User: Which surface does this minibinder cover on its target, the thiamine biosynthesis protein ThiS from Aquabacterium?

Target: MPASAGGRHPFTRQDHVMSHSDELTIHTDRGPLTLRAGSTLADAVDLVLAGTDRDPASVATAVNGGFVPRDARARHVLADGDAVLCFSPITGG

Starting binder: SLPNVLFIIKDENGNITQIPVPPSRAEAVIRKLKNLTERQKQRIRRAVREKLEGQNVVVWISKDTVEIEYLPIPKGSQ

A model of the two together, with the target as the first chain:
Amino acid sequence: MPASAGGRHPFTRQDHVMSHSDELTIHTDRGPLTLRAGSTLADAVDLVLAGTDRDPASVATAVNGGFVPRDARARHVLADGDAVLCFSPITGG
Amino acid sequence: SLPNVLFIIKDENGNITQIPVPPSRAEAVIRKLKNLTERQKQRIRRAVREKLEGQNVVVWISKDTVEIEYLPIPKGSQ
Repeated sequence: MPASAGGRHPFTRQDHVMSHSDELTIHTDRGPLTLRAGSTLADAVDLVLAGTDRDPASVATAVNGGFVPRDARARHVLADGDAVLCFSPITGG
Repeated sequence: SLPNVLFIIKDENGNITQIPVPPSRAEAVIRKLKNLTERQKQRIRRAVREKLEGQNVVVWISKDTVEIEYLPIPKGSQ
């Protein structure tokens, strides 16, 4: 294909438009956390509970006030500014 | 001690209240849930009644919806 004569642009189309940052910030009980764009609720819960004795399987979670069951966490993609809460009877204080 | 039932109640303003109770006190909470149908209340009663040892039951209530999840009790909480 003659590229110069055809006026055809060989520019590859991106699968998605990246923001100006590949990072997002979520808001949790432990303060703001920075994650990569494309991170899921499962990723966020792992970070929130890291270094604690709380098991991700033993907490309930909500994003922006909406309940998200454990089996949906891995497919729940987070957005910048999301509020993520973890609930456990043990951590009621 | 472990309460075994956690009610998470979201009000019309978006405020979330957590009410941890033992199963024997769950009925007192259920009776105060004014926006739920009797069928929804019976669904909660069944979940509390059928909870297995080693589980917490979480009851999420948002206006007129009910979600129920069983969570294993973590090793460090026993």

Advisor: The binder's strands cover a largely nonpolar patch formed by target Ala57 to Ala62, Gly65 to Arg70, and the stretch around Phe87 and Pro89. All structures and binding effects here are computed, and only experiments could confirm them.

User: Binder Pro3 sits in a loop with no lasting target contact. What does P3I do?

Advisor: Predicted binding is essentially unchanged. Ile3 only grazes target Ile90 and Thr91, probably too lightly to matter. The starting design remains the running best.

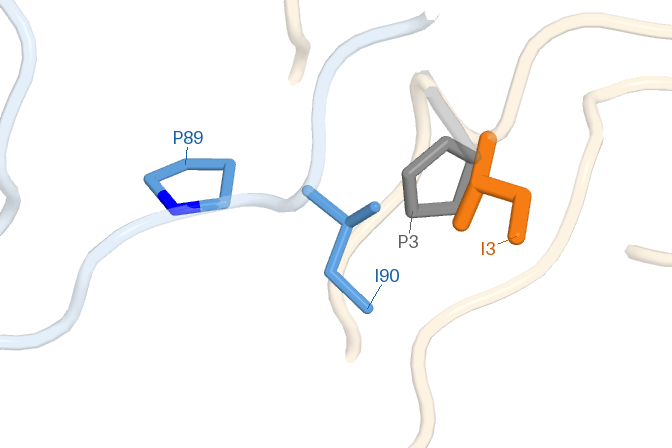
P3I near target Pro89 and Ile90, with the old side chain gray, the new one orange and target residues blue. Dashes in these pictures mark polar contacts in a single prediction; the discussion ignores those that don't recur across predictions.

User: Binder Glu69, in strand 4, touches target Phe67, Pro69 and Arg70, forming a salt bridge with that arginine and a hydrogen bond to its backbone. What about E69Y?

Advisor: The predicted effect is strongly negative, and the mutant cannot be placed reliably on the target. Tyrosine removes the charge and adds a bulky ring, which likely suits this polar spot poorly.

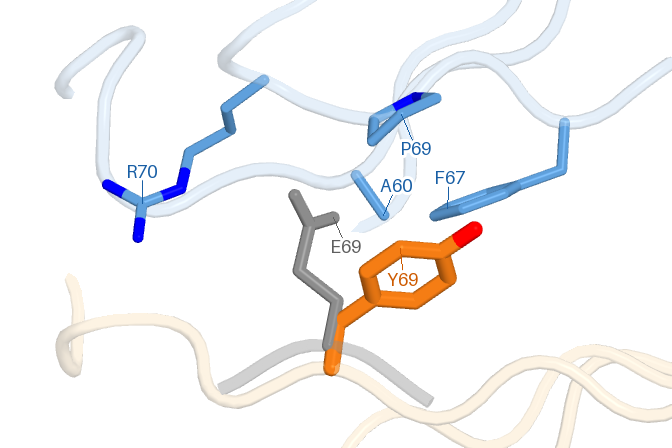
E69Y overlaid on the earlier pose, beside target Phe67, Pro69 and Arg70.

User: Also in strand 4, binder Leu71 rests against target Ser58, Val59, Ala60 and Arg70. How does L71Q fare?

Advisor: It underperforms in silico. Gln71 still touches Ser58 and Val59 and hydrogen-bonds to the Val59 backbone, but loses Ala60 and Arg70. The new bond apparently cannot repay the lost packing.

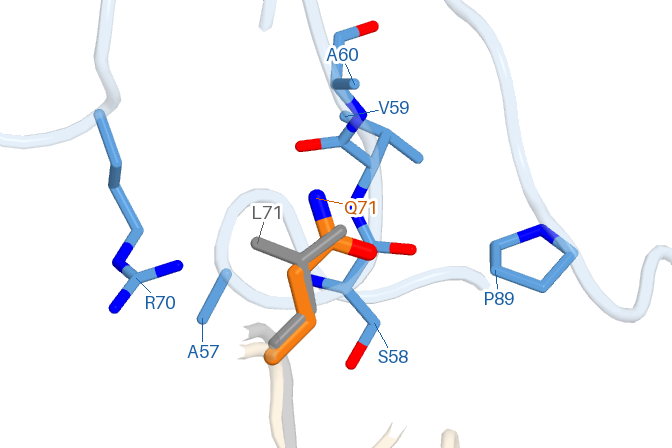
L71Q among target Ser58, Val59, Ala60 and Arg70.

User: Q18Y/E69L changes binder Gln18, which meets target Phe87 from strand 2, along with the glutamate that pairs with target Arg70. What happens?

Advisor: By the model, this mutant is far less likely to bind, and its position is uncertain. Leucine can form neither of the glutamate's polar bonds, though Tyr18 may also contribute.

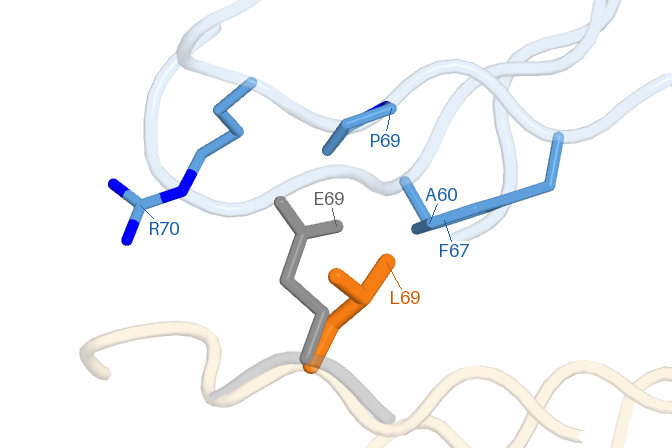
E69L overlaid on the earlier pose, near target Phe67, Pro69 and Arg70.

User: Binder Leu6, in strand 1, leans on target Pro89. What follows from L6V?

Advisor: Predicted binding is greatly reduced. Val6 still touches Pro89, so the contacts alone do not explain the drop. The shorter, beta-branched side chain may fit less snugly.

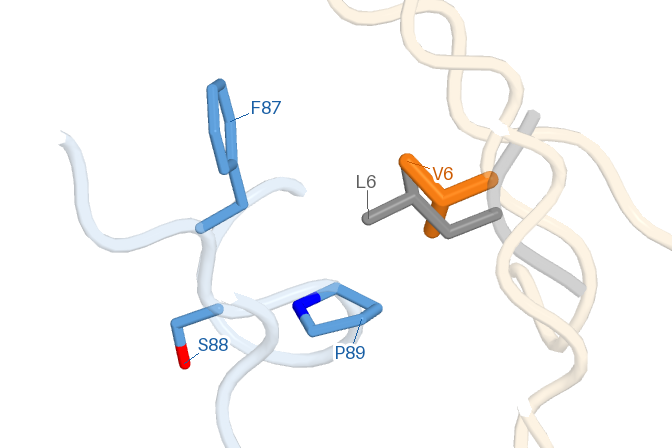
L6V beside target Phe87, Ser88 and Pro89.

User: And E69R, at the binder's salt bridge to target Arg70?

Advisor: It is expected to reduce affinity sharply, and no dependable binding arrangement emerges. A positive charge facing Arg70 plausibly turns attraction into repulsion.

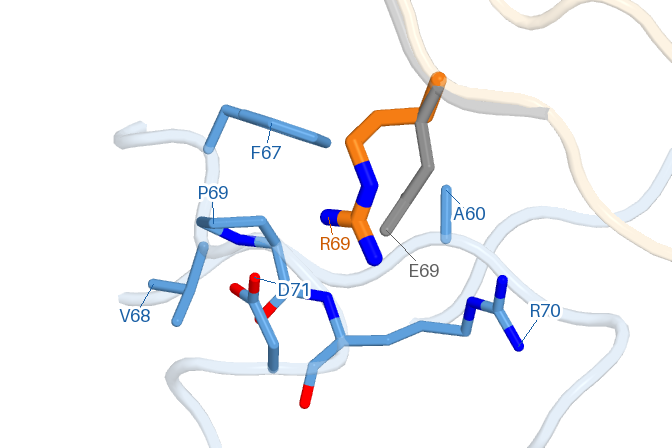
E69R overlaid on the earlier pose, near target Phe67, Pro69 and Arg70.

User: Binder Ile8, in strand 1, touches target Phe87, while Trp60, in strand 3, spans target Ala62, Phe67 and Phe87. What does I8Y/W60M give?

Advisor: A large negative predicted effect, with the complex left ill-defined. Methionine lacks tryptophan's broad ring, and tyrosine could crowd Phe87, but their effects cannot be separated.

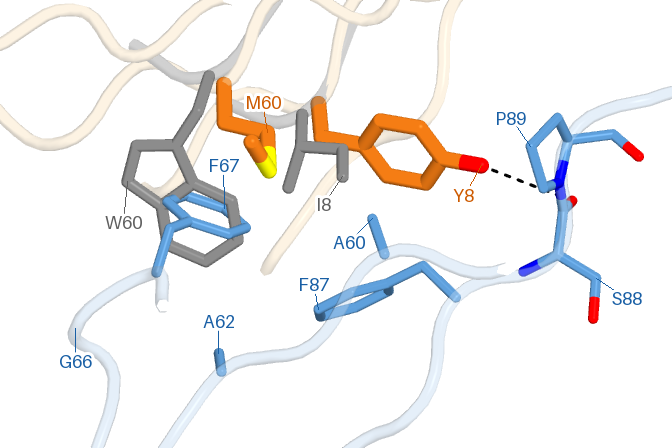
I8Y/W60M around target Ala62, Phe67 and Phe87.

User: W60L/E67L replaces that same tryptophan and binder Glu67, which lies against target Phe67 from strand 4. How does it compare?

Advisor: It underperforms by a wide margin in silico and finds no convincing placement. Both mutants lacking Trp60 fare poorly, suggesting that its ring matters, although each carries a second substitution.

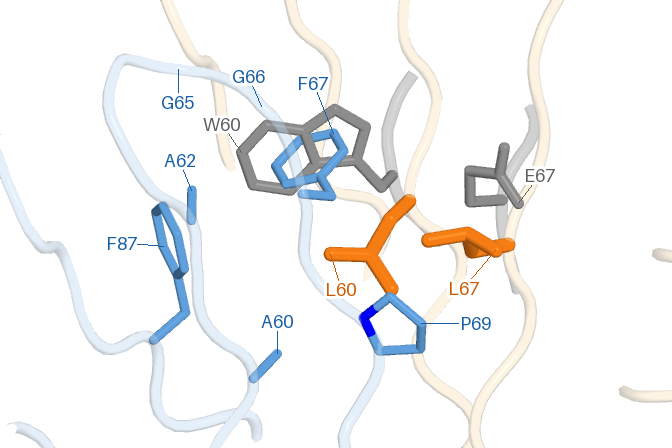
W60L/E67L near target Ala62, Phe67 and Phe87.

User: What about L71I, at the binder leucine touching target Ser58 to Ala60 and Arg70?

Advisor: Predicted binding is reduced. Ile71 keeps Ser58, Val59 and Ala60 but, like glutamine, misses Arg70. Leucine's shape therefore seems to matter as well as its hydrophobicity.

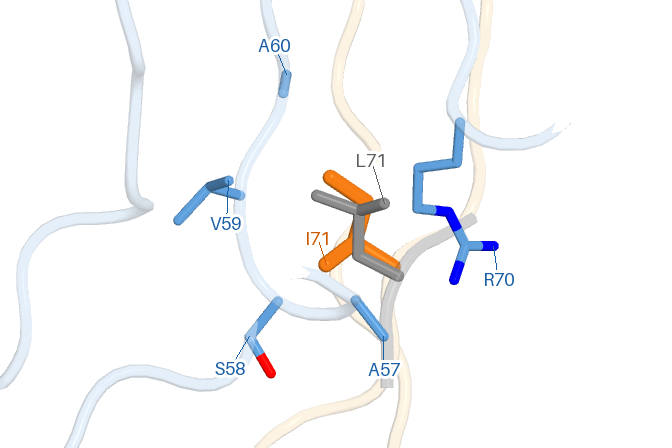
L71I among target Ser58, Val59, Ala60 and Arg70.

User: Binder Pro74 touches target Ser58 from the loop after strand 4. What is the effect of P74I?

Advisor: The model makes this mutant much less likely to bind and cannot settle where it sits. Proline restricts the backbone, so it may hold this loop in a shape that suits the target.

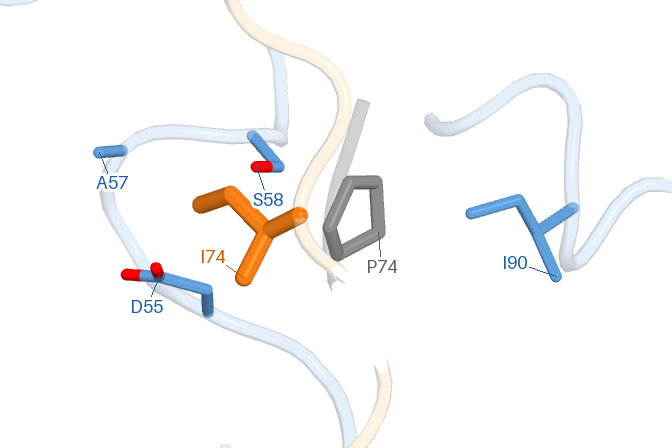
P74I overlaid on the earlier pose, near target Ala57 and Ser58.

User: L6F/I8V alters the binder's strand 1 contacts with target Pro89 and Phe87, respectively. What comes of it?

Advisor: The pair is expected to reduce affinity substantially. Phe6 still meets Pro89, while Val8 has no persistent target contact. Valine is probably too short to reach Phe87, though the new ring could share responsibility.

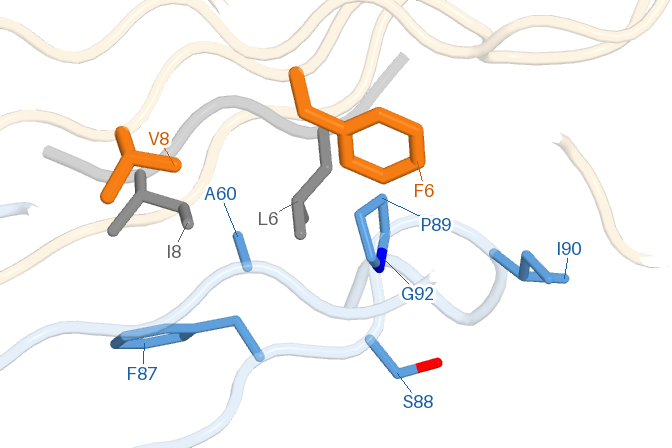
L6F/I8V beside target Phe87, Ser88 and Pro89.

User: Q18V/E69D shortens the binder side chains facing target Phe87 and Arg70. How does that go?

Advisor: Predicted binding falls steeply, leaving no trustworthy pose. Aspartate keeps the charge but may lack the reach to hydrogen-bond to the Arg70 backbone. With Val18 also present, that remains tentative.

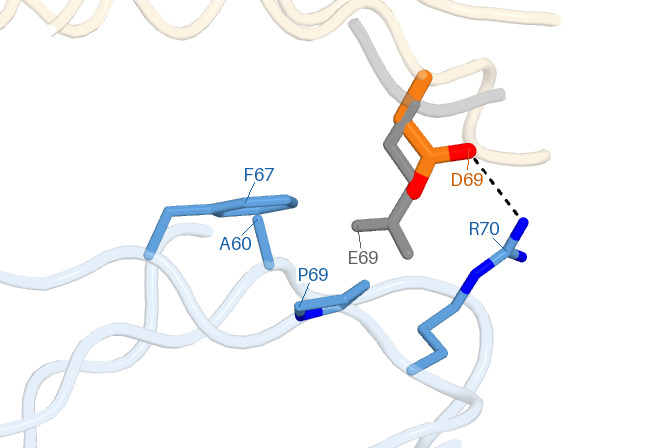
E69D near target Phe67, Pro69 and Arg70.

User: And L6Y/E69K, where the binder meets target Pro89 and Arg70?

Advisor: The predicted effect is heavily negative, and the docking is unresolved. Lysine could repel Arg70, and tyrosine may be too bulky beside Pro89. Either might be enough.

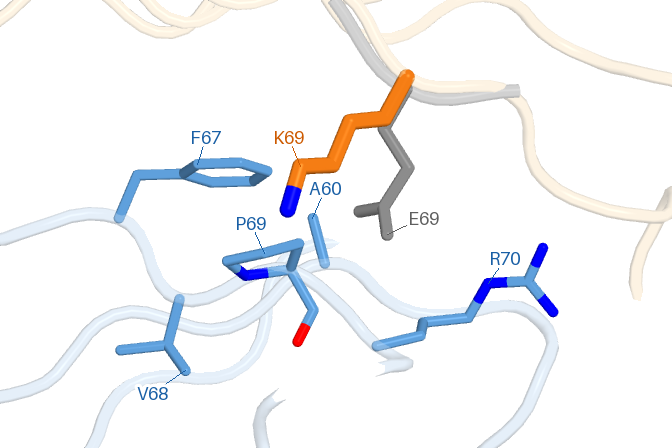
E69K overlaid on the earlier pose, near target Phe67, Pro69 and Arg70.

User: L6I/E67R changes the binder residues lying on target Pro89 and Phe67. What is the outcome?

Advisor: This mutant greatly underperforms in silico, without a well-defined bound position. Isoleucine is beta-branched like the valine tried there, and arginine reverses a charge on the strand that meets target Arg70. Neither substitution is isolated.

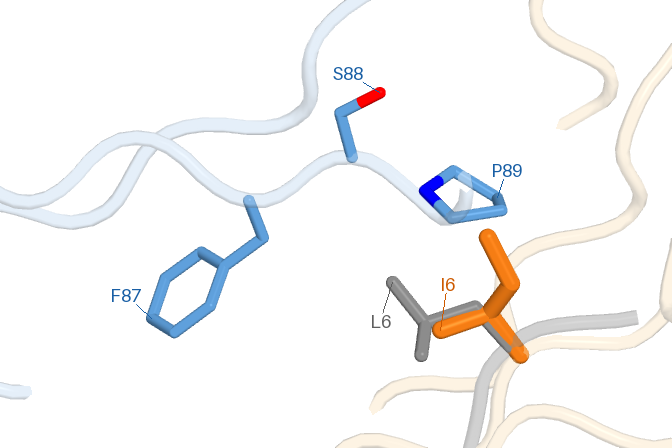
L6I overlaid on the earlier pose, beside target Phe87, Ser88 and Pro89.

User: Binder Ser77, in the C-terminal tail, has no regular contact with the target. What does S77Q do?

Advisor: Predicted binding is improved. Gln77 hydrogen-bonds to target Thr91, probably because the longer polar side chain spans a gap that serine cannot. S77Q is carried forward in the new running best.

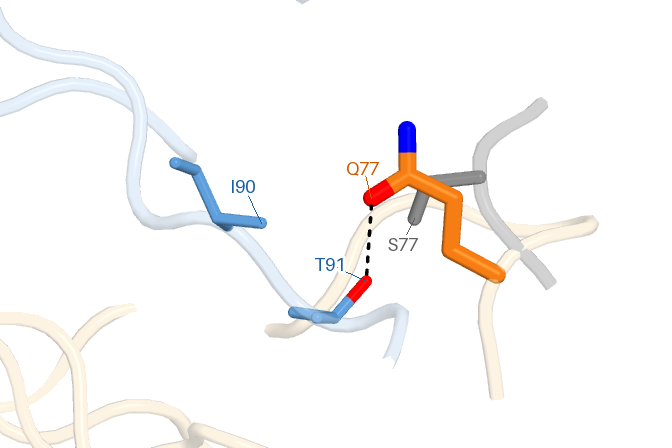
S77Q near target Ile90 and Thr91.

User: On that background, N56Y/K63G changes binder Asn56, which touches target Pro89 from strand 3, and Lys63, a loop residue with no stable target contact. How does it fare?

Advisor: It outperforms the running best in silico, and both substitutions are kept. Tyr56 lies against target Ser58 and Pro89 and hydrogen-bonds to the Ser58 backbone, while Gly63 stays out of contact.

Elsewhere, binder Leu6 gains target Ser88, and Trp60 gains target Gly65. Binder Tyr70 loses its backbone hydrogen bond to target Arg70, and Leu71 loses contact with target Ser58 and Pro89. Tyrosine bridging two target segments is a plausible reason for the improvement, but glycine might also ease its loop, so neither earns sole credit.

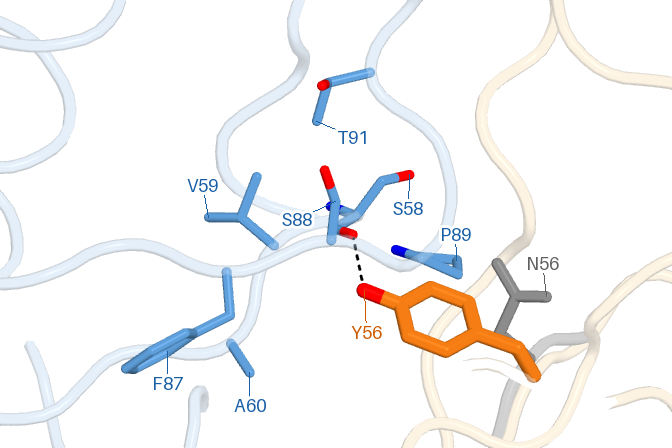
N56Y among target Ser58, Val59 and Pro89.

User: Which design is best overall?

Advisor: The one carrying N56Y/K63G/S77Q. It has a confidently modelled interface and is expected to enhance affinity greatly over the start.

Final binder: SLPNVLFIIKDENGNITQIPVPPSRAEAVIRKLKNLTERQKQRIRRAVREKLEGQYVVVWISGDTVEIEYLPIPKGQQ

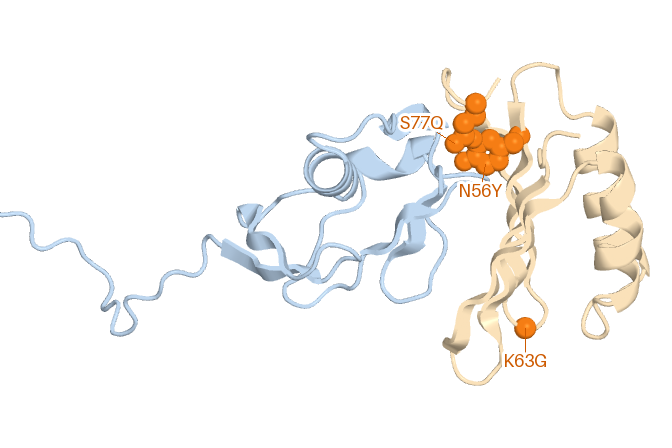
The final complex, with the target pale blue, the binder pale orange and side chains that differ from the start as orange spheres.

User: What does this target want from a binder?

Advisor: The predictions favor nonpolar cover over target Phe87, Pro89 and Phe67. On the binder, that means Leu6, Ile8 and the broad ring of Trp60, supported by Ile16, Gln18 and Glu67, although the evidence at positions 8, 18, 60 and 67 comes only from paired substitutions. Along target Ser58 to Ala60, they favor binder Leu71 and Pro74, plus Tyr56, introduced together with Gly63.

Glutamate is preferred at binder position 69. In the final model it keeps its hydrogen bond to the target Arg70 backbone but not the salt bridge, so reach and hydrogen bonding may matter as much as charge. Glutamine suits binder position 77, where it now rests on target Ile90 rather than bonding to Thr91.

The predictions argue against replacing binder Glu69 or Pro74, shrinking Trp60 or Ile8, and treating other hydrophobic side chains as equivalent to leucine at positions 6 and 71.